Reading an antibody interface on PilT

The surface of interest on the twitching motility protein PilT from Actinomycetota is mostly helical. One stretch offers arginines followed by small and aliphatic side chains, and another offers a run of aspartates ending in alanine and leucine. The binder that covers it is an antibody Fv, made of heavy and light variable domains. All structures here are models, and every effect on binding is a prediction from evaluating those modelled interfaces, not a measurement.

The target sequence, which may be a single domain of the protein, is: MSLVLDAGALLAIDRRDRQVGAILRVAQQERIAVRTSPAAVAQVWRHGARQAQLAKILAGVAAPPLDLETGRRLGALLGVAGGSDVVDAHVASLARADDRVLTSDPDDLRDLLDALAVEADVVRV

The starting antibody is: VH: QVQLQQPGTELVKPGASVKLSCKASGYDIEDRIHHWVKQRPGQGLEWIGHIWPIFDIINYNEKFKRMATLTVDKSSSTAYMQLSSLTSEDSAVYYCARIPLGRIRGDGYWGQGTSVTVSS VL: EIQMTQTTSSLSASLGDRVTISCRASQDISKYLNWYQQKPDGTVKLLIYYASNLGSGVPSRFSGSGSGTDYSLTISNLEQEDIATYFCQQTYNRPLTFGGGTKLEIK

This is the structural model for those sequences.
Amino acid sequence: MSLVLDAGALLAIDRRDRQVGAILRVAQQERIAVRTSPAAVAQVWRHGARQAQLAKILAGVAAPPLDLETGRRLGALLGVAGGSDVVDAHVASLARADDRVLTSDPDDLRDLLDALAVEADVVRV
Amino acid sequence: QVQLQQPGTELVKPGASVKLSCKASGYDIEDRIHHWVKQRPGQGLEWIGHIWPIFDIINYNEKFKRMATLTVDKSSSTAYMQLSSLTSEDSAVYYCARIPLGRIRGDGYWGQGTSVTVSS
Amino acid sequence: EIQMTQTTSSLSASLGDRVTISCRASQDISKYLNWYQQKPDGTVKLLIYYASNLGSGVPSRFSGSGSGTDYSLTISNLEQEDIATYFCQQTYNRPLTFGGGTKLEIK
Repeated sequence: MSLVLDAGALLAIDRRDRQVGAILRVAQQERIAVRTSPAAVAQVWRHGARQAQLAKILAGVAAPPLDLETGRRLGALLGVAGGSDVVDAHVASLARADDRVLTSDPDDLRDLLDALAVEADVVRV
Repeated sequence: QVQLQQPGTELVKPGASVKLSCKASGYDIEDRIHHWVKQRPGQGLEWIGHIWPIFDIINYNEKFKRMATLTVDKSSSTAYMQLSSLTSEDSAVYYCARIPLGRIRGDGYWGQGTSVTVSS
Repeated sequence: EIQMTQTTSSLSASLGDRVTISCRASQDISKYLNWYQQKPDGTVKLLIYYASNLGSGVPSRFSGSGSGTDYSLTISNLEQEDIATYFCQQTYNRPLTFGGGTKLEIK
């Protein structure tokens, strides 16, 4: 089991949200892997000096690249799901069975995970 | 227009293997998940597994994992299921299908099924 | 593995009737449920997906409802072409599983 963060979850970290903070503390204690999309990071990162909490958390988060092969996969996924949000598609594509996807937009992430046939939980933050 | 075409019948001897085909038309076969379903005469439906090659996704029902192998050939737009070491219990109609998962629209297409008869 | 139960294996009704076919899951499946029609020739057609969404080209006299563990398919104004076997299917967890089917006959 691992955690996957969308842009909404990254924003929640930036705001020091209690729910997301508690989830991430448990993940650190249990040595649970955490992943996000570099594109989701780009959506929320503005000033590193003003985003100390986000910077701290991201140091321990894996961010697999969105290379050409990934781009083709995400295009097929979006074609199935009927969406256009590449960043959400990339976030969904990082999830594996029994993972938890932290998102501010659970319906859109659920649709993408259903299209992937991935049995992951979606947690609203 | 989306269609899934399957041959009507296959006759197979006990212990042999068979490779069932499912030809897709009206879309790029790599862009959708394809499922396989078994129906024995007078009985219900059993899900065998599914495949989506572009994501390297293949999942099997554990019951069929030792005998079924799913592949897709993009150049012929055909999904395949190979069944090995067949017994009389494997006599059934086998469907390929695109199954709706959750609330995503645009699926729900079934082939007409291949009737496999295993007899000595 | 999630068991899907259709307790009624066959059903007879008259043209114009309203019939309801029930399906129960062994656990909460959060509306991840499809309904299919299988004609006597073996042809399978999607009727309902996600418990209540009408499949493409499916007449509005078909409807689905339910949540949690209990789901139903309703056919209003029964027509001759509705002679078929009706299956529910959960897509909540692998392996995907089907109900045993309900065979509908017209009196």

Numbering is sequential along each chain and follows no antibody scheme. Antibody residues are marked heavy or light, and all others belong to the target. At the start, heavy CDR-H2 lies against target Arg73, Ala76, Leu77, Val80 and Leu116, while CDR-H3 and the light chain meet the stretch from Asp111 to Glu119. Each round mutates the current lead, the best design so far, and is compared with it.

Round 1 changes light tyrosine 32 to lysine, and predicted affinity decreases. The tyrosine, in CDR-L1, both packs against target Asp114 and hydrogen bonds to it. Lysine offers a salt bridge instead. Although some heavy chain contacts appear elsewhere, heavy Leu101 loses target Ala117. An exposed salt bridge competes with water, so it may be poor compensation for a ring that does two jobs. The starting design remains the current lead.

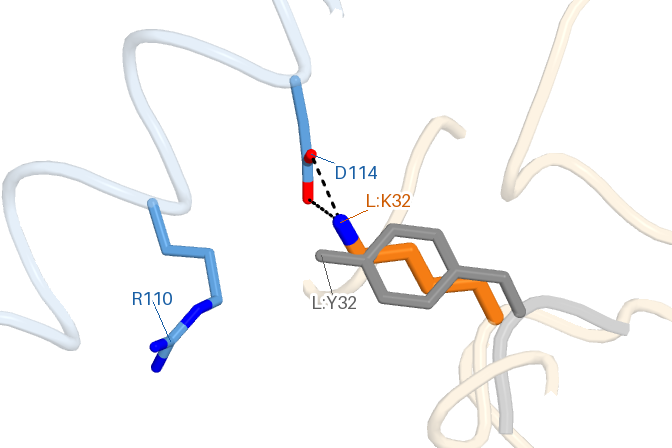
Light tyrosine 32 to lysine near target Arg110 and Asp114, with the old side chain gray, the new one orange and target residues blue. Only one of the repeated predictions is pictured each time, with dashes for its possible hydrogen bonds; only those that persist from model to model count as bonds in the text.

Round 2 combines heavy arginine 32 to glutamate, isoleucine 33 to tryptophan and phenylalanine 55 to aspartate. The design ranks far worse, and the model cannot place it reliably on the target. In the current lead, heavy Arg32 rests on target Val80, heavy Ile33 only grazes the surface, and heavy Phe55 lies against target Arg73, Leu77 and Leu116. Putting a carboxylate beside those leucines is plausibly costly, but the three effects cannot be separated.

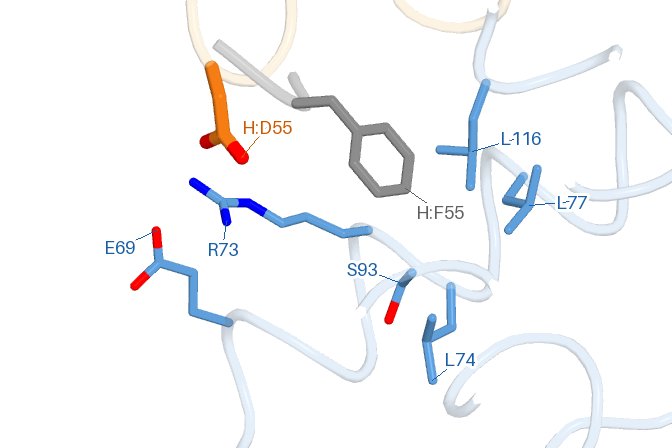
Heavy phenylalanine 55 to aspartate, laid onto the earlier pose, with target Arg73, Leu74, Leu77, Ser93 and Leu116.

In round 3, heavy isoleucine 54 goes to glutamine, glycine 102 to arginine and arginine 103 to tyrosine. Predicted affinity decreases sharply, again without a trustworthy pose. The mutations remove the isoleucine that packs on target Arg73 and Ala76, add bulk where the glycine skims target Asp114, and take away the salt bridge from heavy Arg103 to target Asp111. Any of these could contribute.

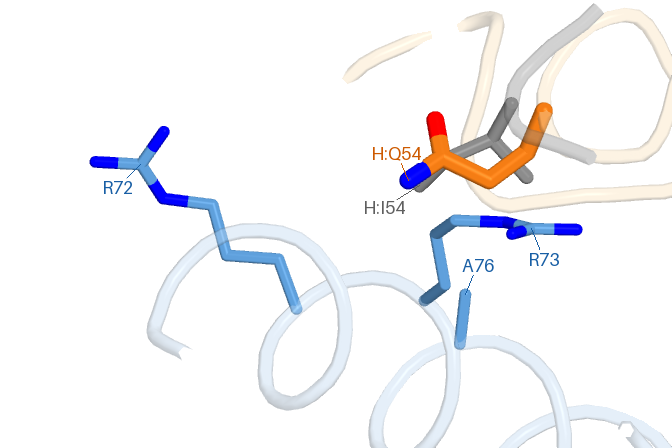
Heavy isoleucine 54 to glutamine beside target Arg72, Arg73 and Ala76.

Round 4 changes heavy isoleucine 33 to leucine, isoleucine 54 to tyrosine and arginine 103 to tyrosine, and the result ranks worse. The antibody shifts on the target. Heavy Tyr54 packs against target Glu69, Thr70 and Arg73 and hydrogen bonds to Thr70, while heavy Leu33 stays marginal and heavy Tyr103 finds no lasting partner. Heavy Trp52 loses target Ala76 and Val80, and heavy Phe55 loses Leu77. The new contacts, including a salt bridge from heavy Asp28 to target Arg73, seem not to repay the lost packing and the lost bridge to Asp111. The starting design still leads.

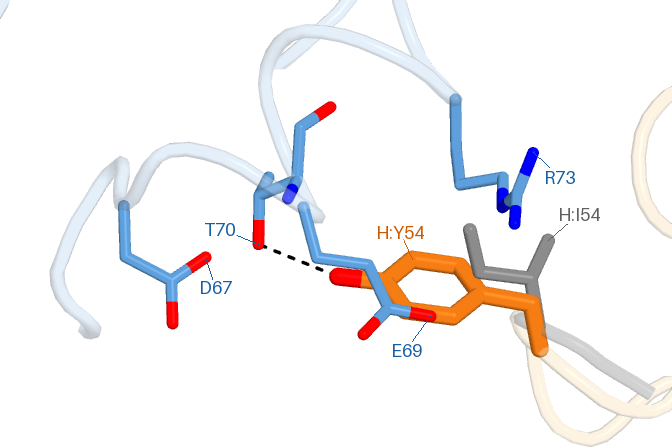
Heavy isoleucine 54 to tyrosine, with the old binder laid onto the new pose, near target Asp67, Glu69, Thr70 and Arg73.

Round 5 pairs heavy isoleucine 57 to valine with heavy leucine 101 to arginine. Predicted affinity increases. Position 57 only brushes target Leu116 with either side chain. At 101, leucine packs on target Ala117, whereas arginine lies along Asp114, forms a salt bridge with it and hydrogen bonds to the backbone of Val118. Elsewhere, light Arg94 gains a bridge to target Glu119 and heavy Asp56 loses its bridge to Arg73. A long, positive side chain suits this acidic region and is the likelier cause, though it is not tested alone. Both mutations enter the current lead.

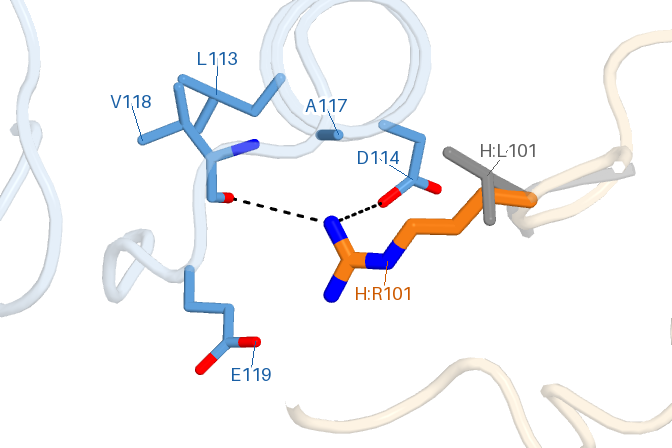
Heavy leucine 101 to arginine among target Leu113, Asp114, Ala117, Val118 and Glu119.

Round 6 takes heavy arginine 32 to histidine, isoleucine 99 to proline and isoleucine 104 to lysine. This variant ranks far worse and has no dependable placement. In the current lead, heavy Arg32 touches target Val80, and heavy Ile104 sits among Val80, Ala81, Asp114 and Ala115. Heavy Ile99 makes no regular contact, but proline there could reshape CDR-H3. This round alone cannot tell these possibilities apart.

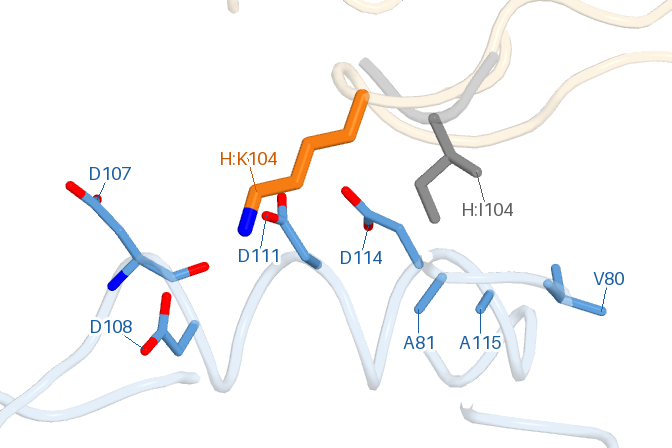
Heavy isoleucine 104 to lysine, laid onto the earlier pose, with target Val80, Ala81, Asp111, Asp114 and Ala115.

Round 7 tests heavy isoleucine 104 to lysine by itself, and predicted affinity decreases steeply. The lysine leaves the largely nonpolar spot that isoleucine fills, touching target Gly82 and forming a salt bridge with Asp108. Heavy Arg103 also gains a bridge to Asp108, but heavy Arg101 loses its bridge to Asp114 and its hydrogen bond to Val118. A charge at 104 appears to rearrange the loop's contacts at a net cost. This mutation could account for much of round 6, though it does not clear the other two.

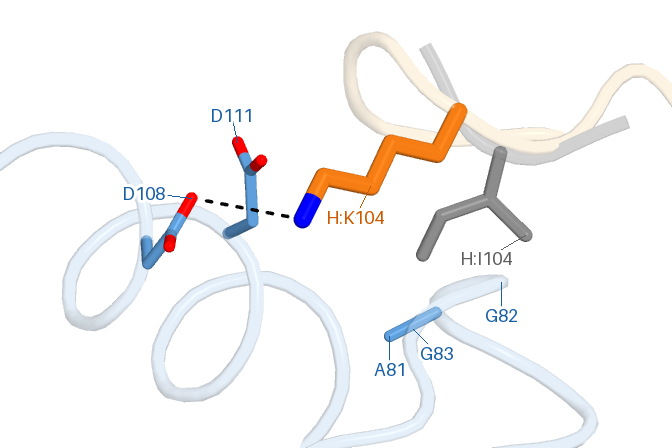
Heavy isoleucine 104 to lysine, with the old binder laid onto the new pose, near target Ala81, Gly82, Asp108 and Asp111.

Round 8 brings heavy phenylalanine 55 to tryptophan, heavy arginine 105 to asparagine and light arginine 94 to leucine. The design ranks better. Tryptophan keeps the phenylalanine's contacts with target Arg73, Leu77 and Leu116, extends to Leu74 and Ser93, and hydrogen bonds to the Arg73 backbone. Its larger ring system and ring NH suit a site that is mostly nonpolar but offers a backbone carbonyl. Heavy Asn105 packs on target Val80, which the arginine hardly reached, and hydrogen bonds to the backbone of Gly79 and Val80.

There are losses too. Light Leu94 gives up the arginine's bonds to target Ala117 and Glu119, and heavy Arg101 loses its bridge to Asp114 and its bond to Val118. The closer fit along the helix bearing Arg73 and Val80 probably outweighs them, although no single mutation can take the credit. All three are carried forward.

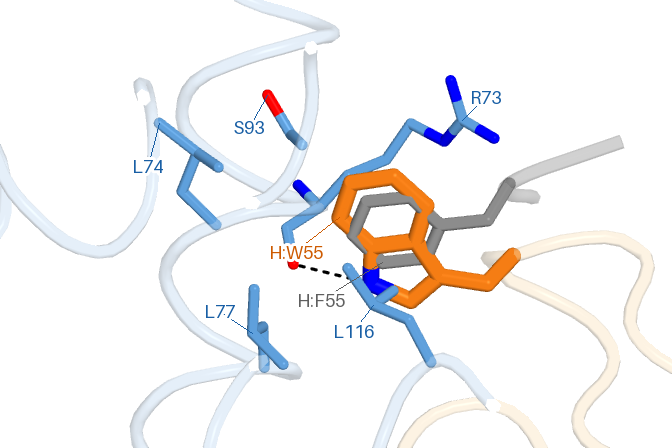
Heavy phenylalanine 55 to tryptophan with target Arg73, Leu74, Leu77, Ser93 and Leu116.

Round 9 changes heavy aspartate 31 to asparagine, heavy tryptophan 55 to aspartate and light tyrosine 92 to leucine. Predicted affinity decreases greatly, and the pose becomes uncertain. In the current lead, heavy Asp31 touches target Ala76, and light Tyr92 packs on Arg110 while hydrogen bonding to it through its own backbone. As in round 2, aspartate replaces a well-packed ring at heavy 55. The repetition makes it the main suspect, but both rounds include other mutations.

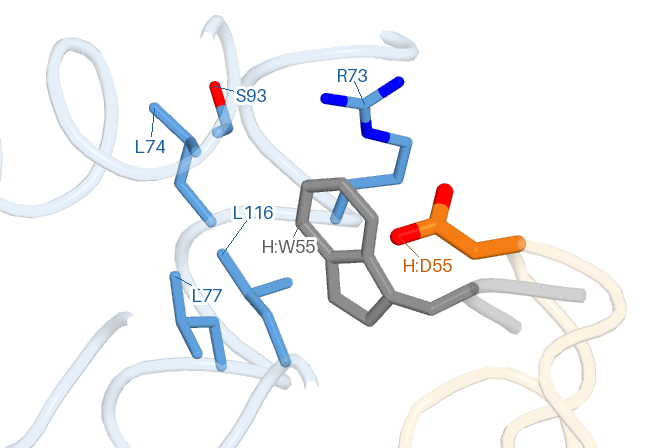
Heavy tryptophan 55 to aspartate with target Arg73, Leu74, Leu77, Ser93 and Leu116.

Round 10 changes heavy aspartate 56 to histidine, leaving predicted affinity essentially unchanged. The aspartate's original salt bridge is already gone, and both side chains merely skirt target Arg73. With little to lose or gain there, a neutral result makes sense. The current lead keeps aspartate.

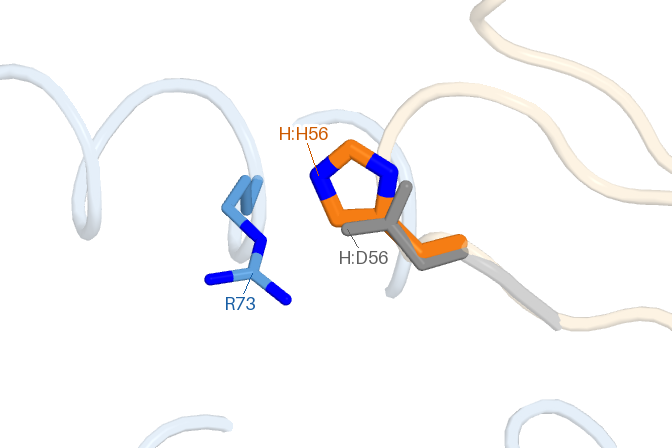
Heavy aspartate 56 to histidine near target Arg73.

With heavy tryptophan 52 to phenylalanine in round 11, predicted affinity increases. The smaller ring keeps target Ala76, Leu77 and Val80 but no longer reaches Ala115 or Leu116. Lost contacts do not explain a gain. Perhaps phenylalanine fits with less strain next to heavy Trp55, but that is conjecture. This variant becomes the current lead.

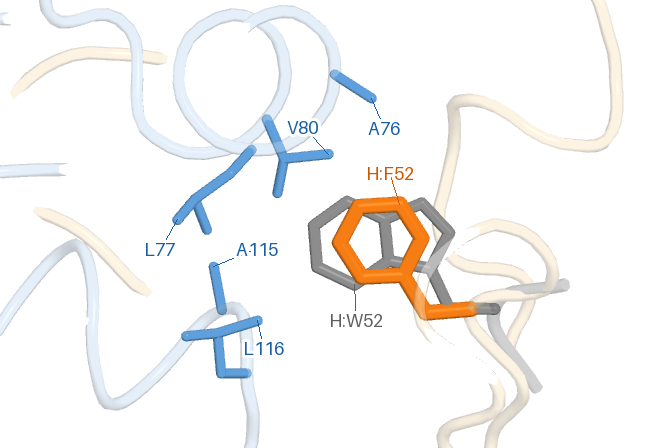
Heavy tryptophan 52 to phenylalanine with target Ala76, Leu77, Val80, Ala115 and Leu116.

Round 12 mutates heavy aspartate 31 to tyrosine and heavy tryptophan 55 to tyrosine, and the pair ranks worse. Heavy Tyr31 touches target Ala76 just as aspartate does. Heavy Tyr55 preserves the hydrogen bond to the Arg73 backbone and the packing on Arg73, Leu77 and Leu116, but falls short of Leu74 and Ser93. That suggests tryptophan's reach matters beyond its hydrogen bond, though position 31 may share responsibility.

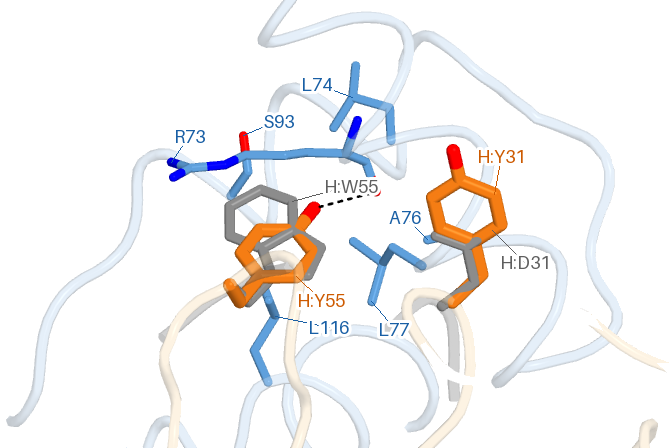
Heavy tryptophan 55 to tyrosine and aspartate 31 to tyrosine, with target Arg73, Leu74, Ala76, Leu77, Ser93 and Leu116.

Round 13 changes heavy glycine 102 to lysine, which ranks far worse. Glycine scarcely meets target Asp111, and lysine makes a salt bridge with it. However, heavy Arg101 loses its hydrogen bond to the Asp114 backbone, heavy Arg103 loses its packing on Asp107, and heavy Ile33 comes off Ala115. The new side chain seems to disturb its neighbours more than it contributes.

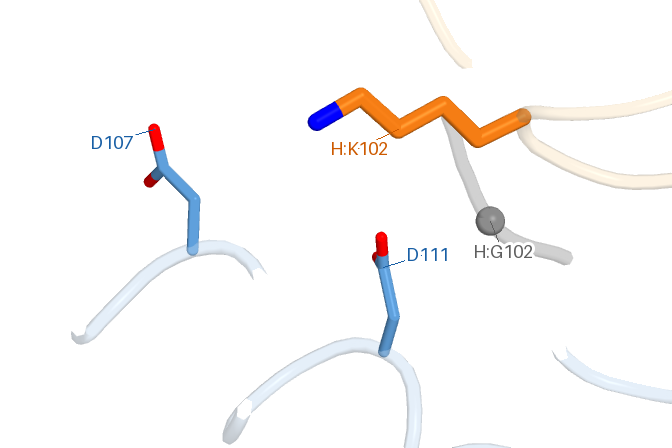
Heavy glycine 102 to lysine near target Asp107 and Asp111.

Round 14 changes heavy glycine 102 to leucine, and predicted affinity decreases markedly. Leucine packs on target Ala81 and Asp111, but heavy Arg101 stops packing on Asp114 and the backbone of heavy Arg103 loses its hydrogen bond to Asp111. Since charged and nonpolar replacements both fare badly, the loop probably needs glycine's small size or backbone freedom. Round 3, with arginine here, is consistent with that reading.

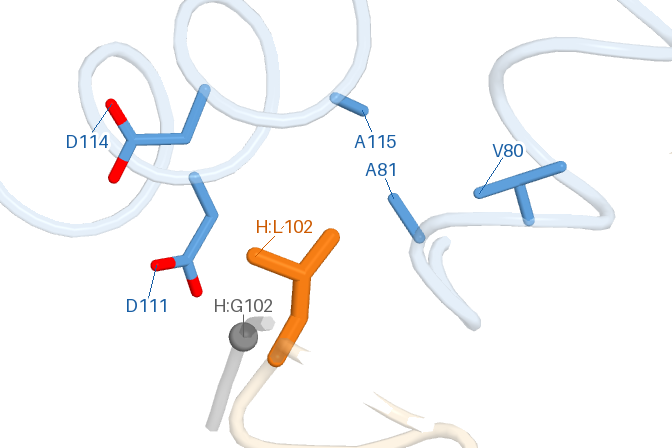
Heavy glycine 102 to leucine among target Val80, Ala81, Asp111, Asp114 and Ala115.

The best design overall is the one from round 11. It carries heavy Phe52, Trp55, Val57, Arg101 and Asn105 together with light Leu94. It ranks far better than the start in predicted affinity, and its interface is modelled with confidence.

Its sequence is: VH: QVQLQQPGTELVKPGASVKLSCKASGYDIEDRIHHWVKQRPGQGLEWIGHIFPIWDVINYNEKFKRMATLTVDKSSSTAYMQLSSLTSEDSAVYYCARIPRGRINGDGYWGQGTSVTVSS VL: EIQMTQTTSSLSASLGDRVTISCRASQDISKYLNWYQQKPDGTVKLLIYYASNLGSGVPSRFSGSGSGTDYSLTISNLEQEDIATYFCQQTYNLPLTFGGGTKLEIK

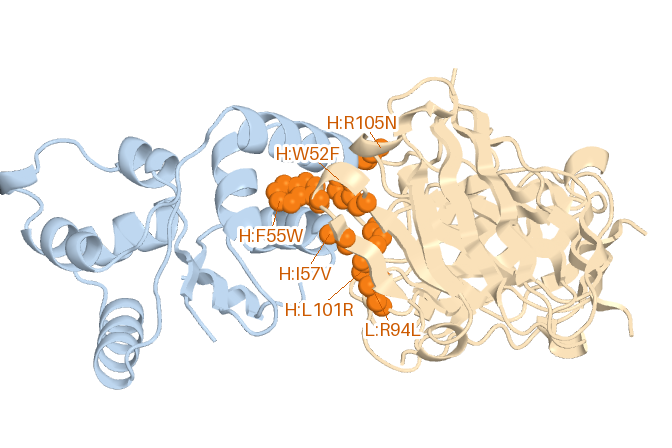
The whole final complex, with the target pale blue, the binder pale orange and side chains that differ from the start as orange spheres.

On this target, the predictions favor close packing along the helix from Arg73 to Val80. Heavy 55 suits a large aromatic, with tryptophan spanning target Leu74, Leu77, Ser93 and Leu116, while heavy 52 does better with phenylalanine than tryptophan. Heavy Ile54 packs on target Arg73 and Ala76, and the short, polar heavy Asn105 meets the backbone at Gly79 and Val80. On the acidic side, the favored designs have heavy Arg101 against target Asp114 and heavy Arg103 pairing with Asp108 and Asp111, with light Tyr92 on Arg110. Support for several of these comes only from combined mutations.

The predictions also favor keeping glycine at heavy 102, isoleucine at heavy 104 and tyrosine at light 32, and they argue against aspartate at heavy 55. Above all, they discourage adding positive charge simply because an aspartate is nearby. Lysine at each of those three retained positions makes a salt bridge, and each time predicted affinity decreases.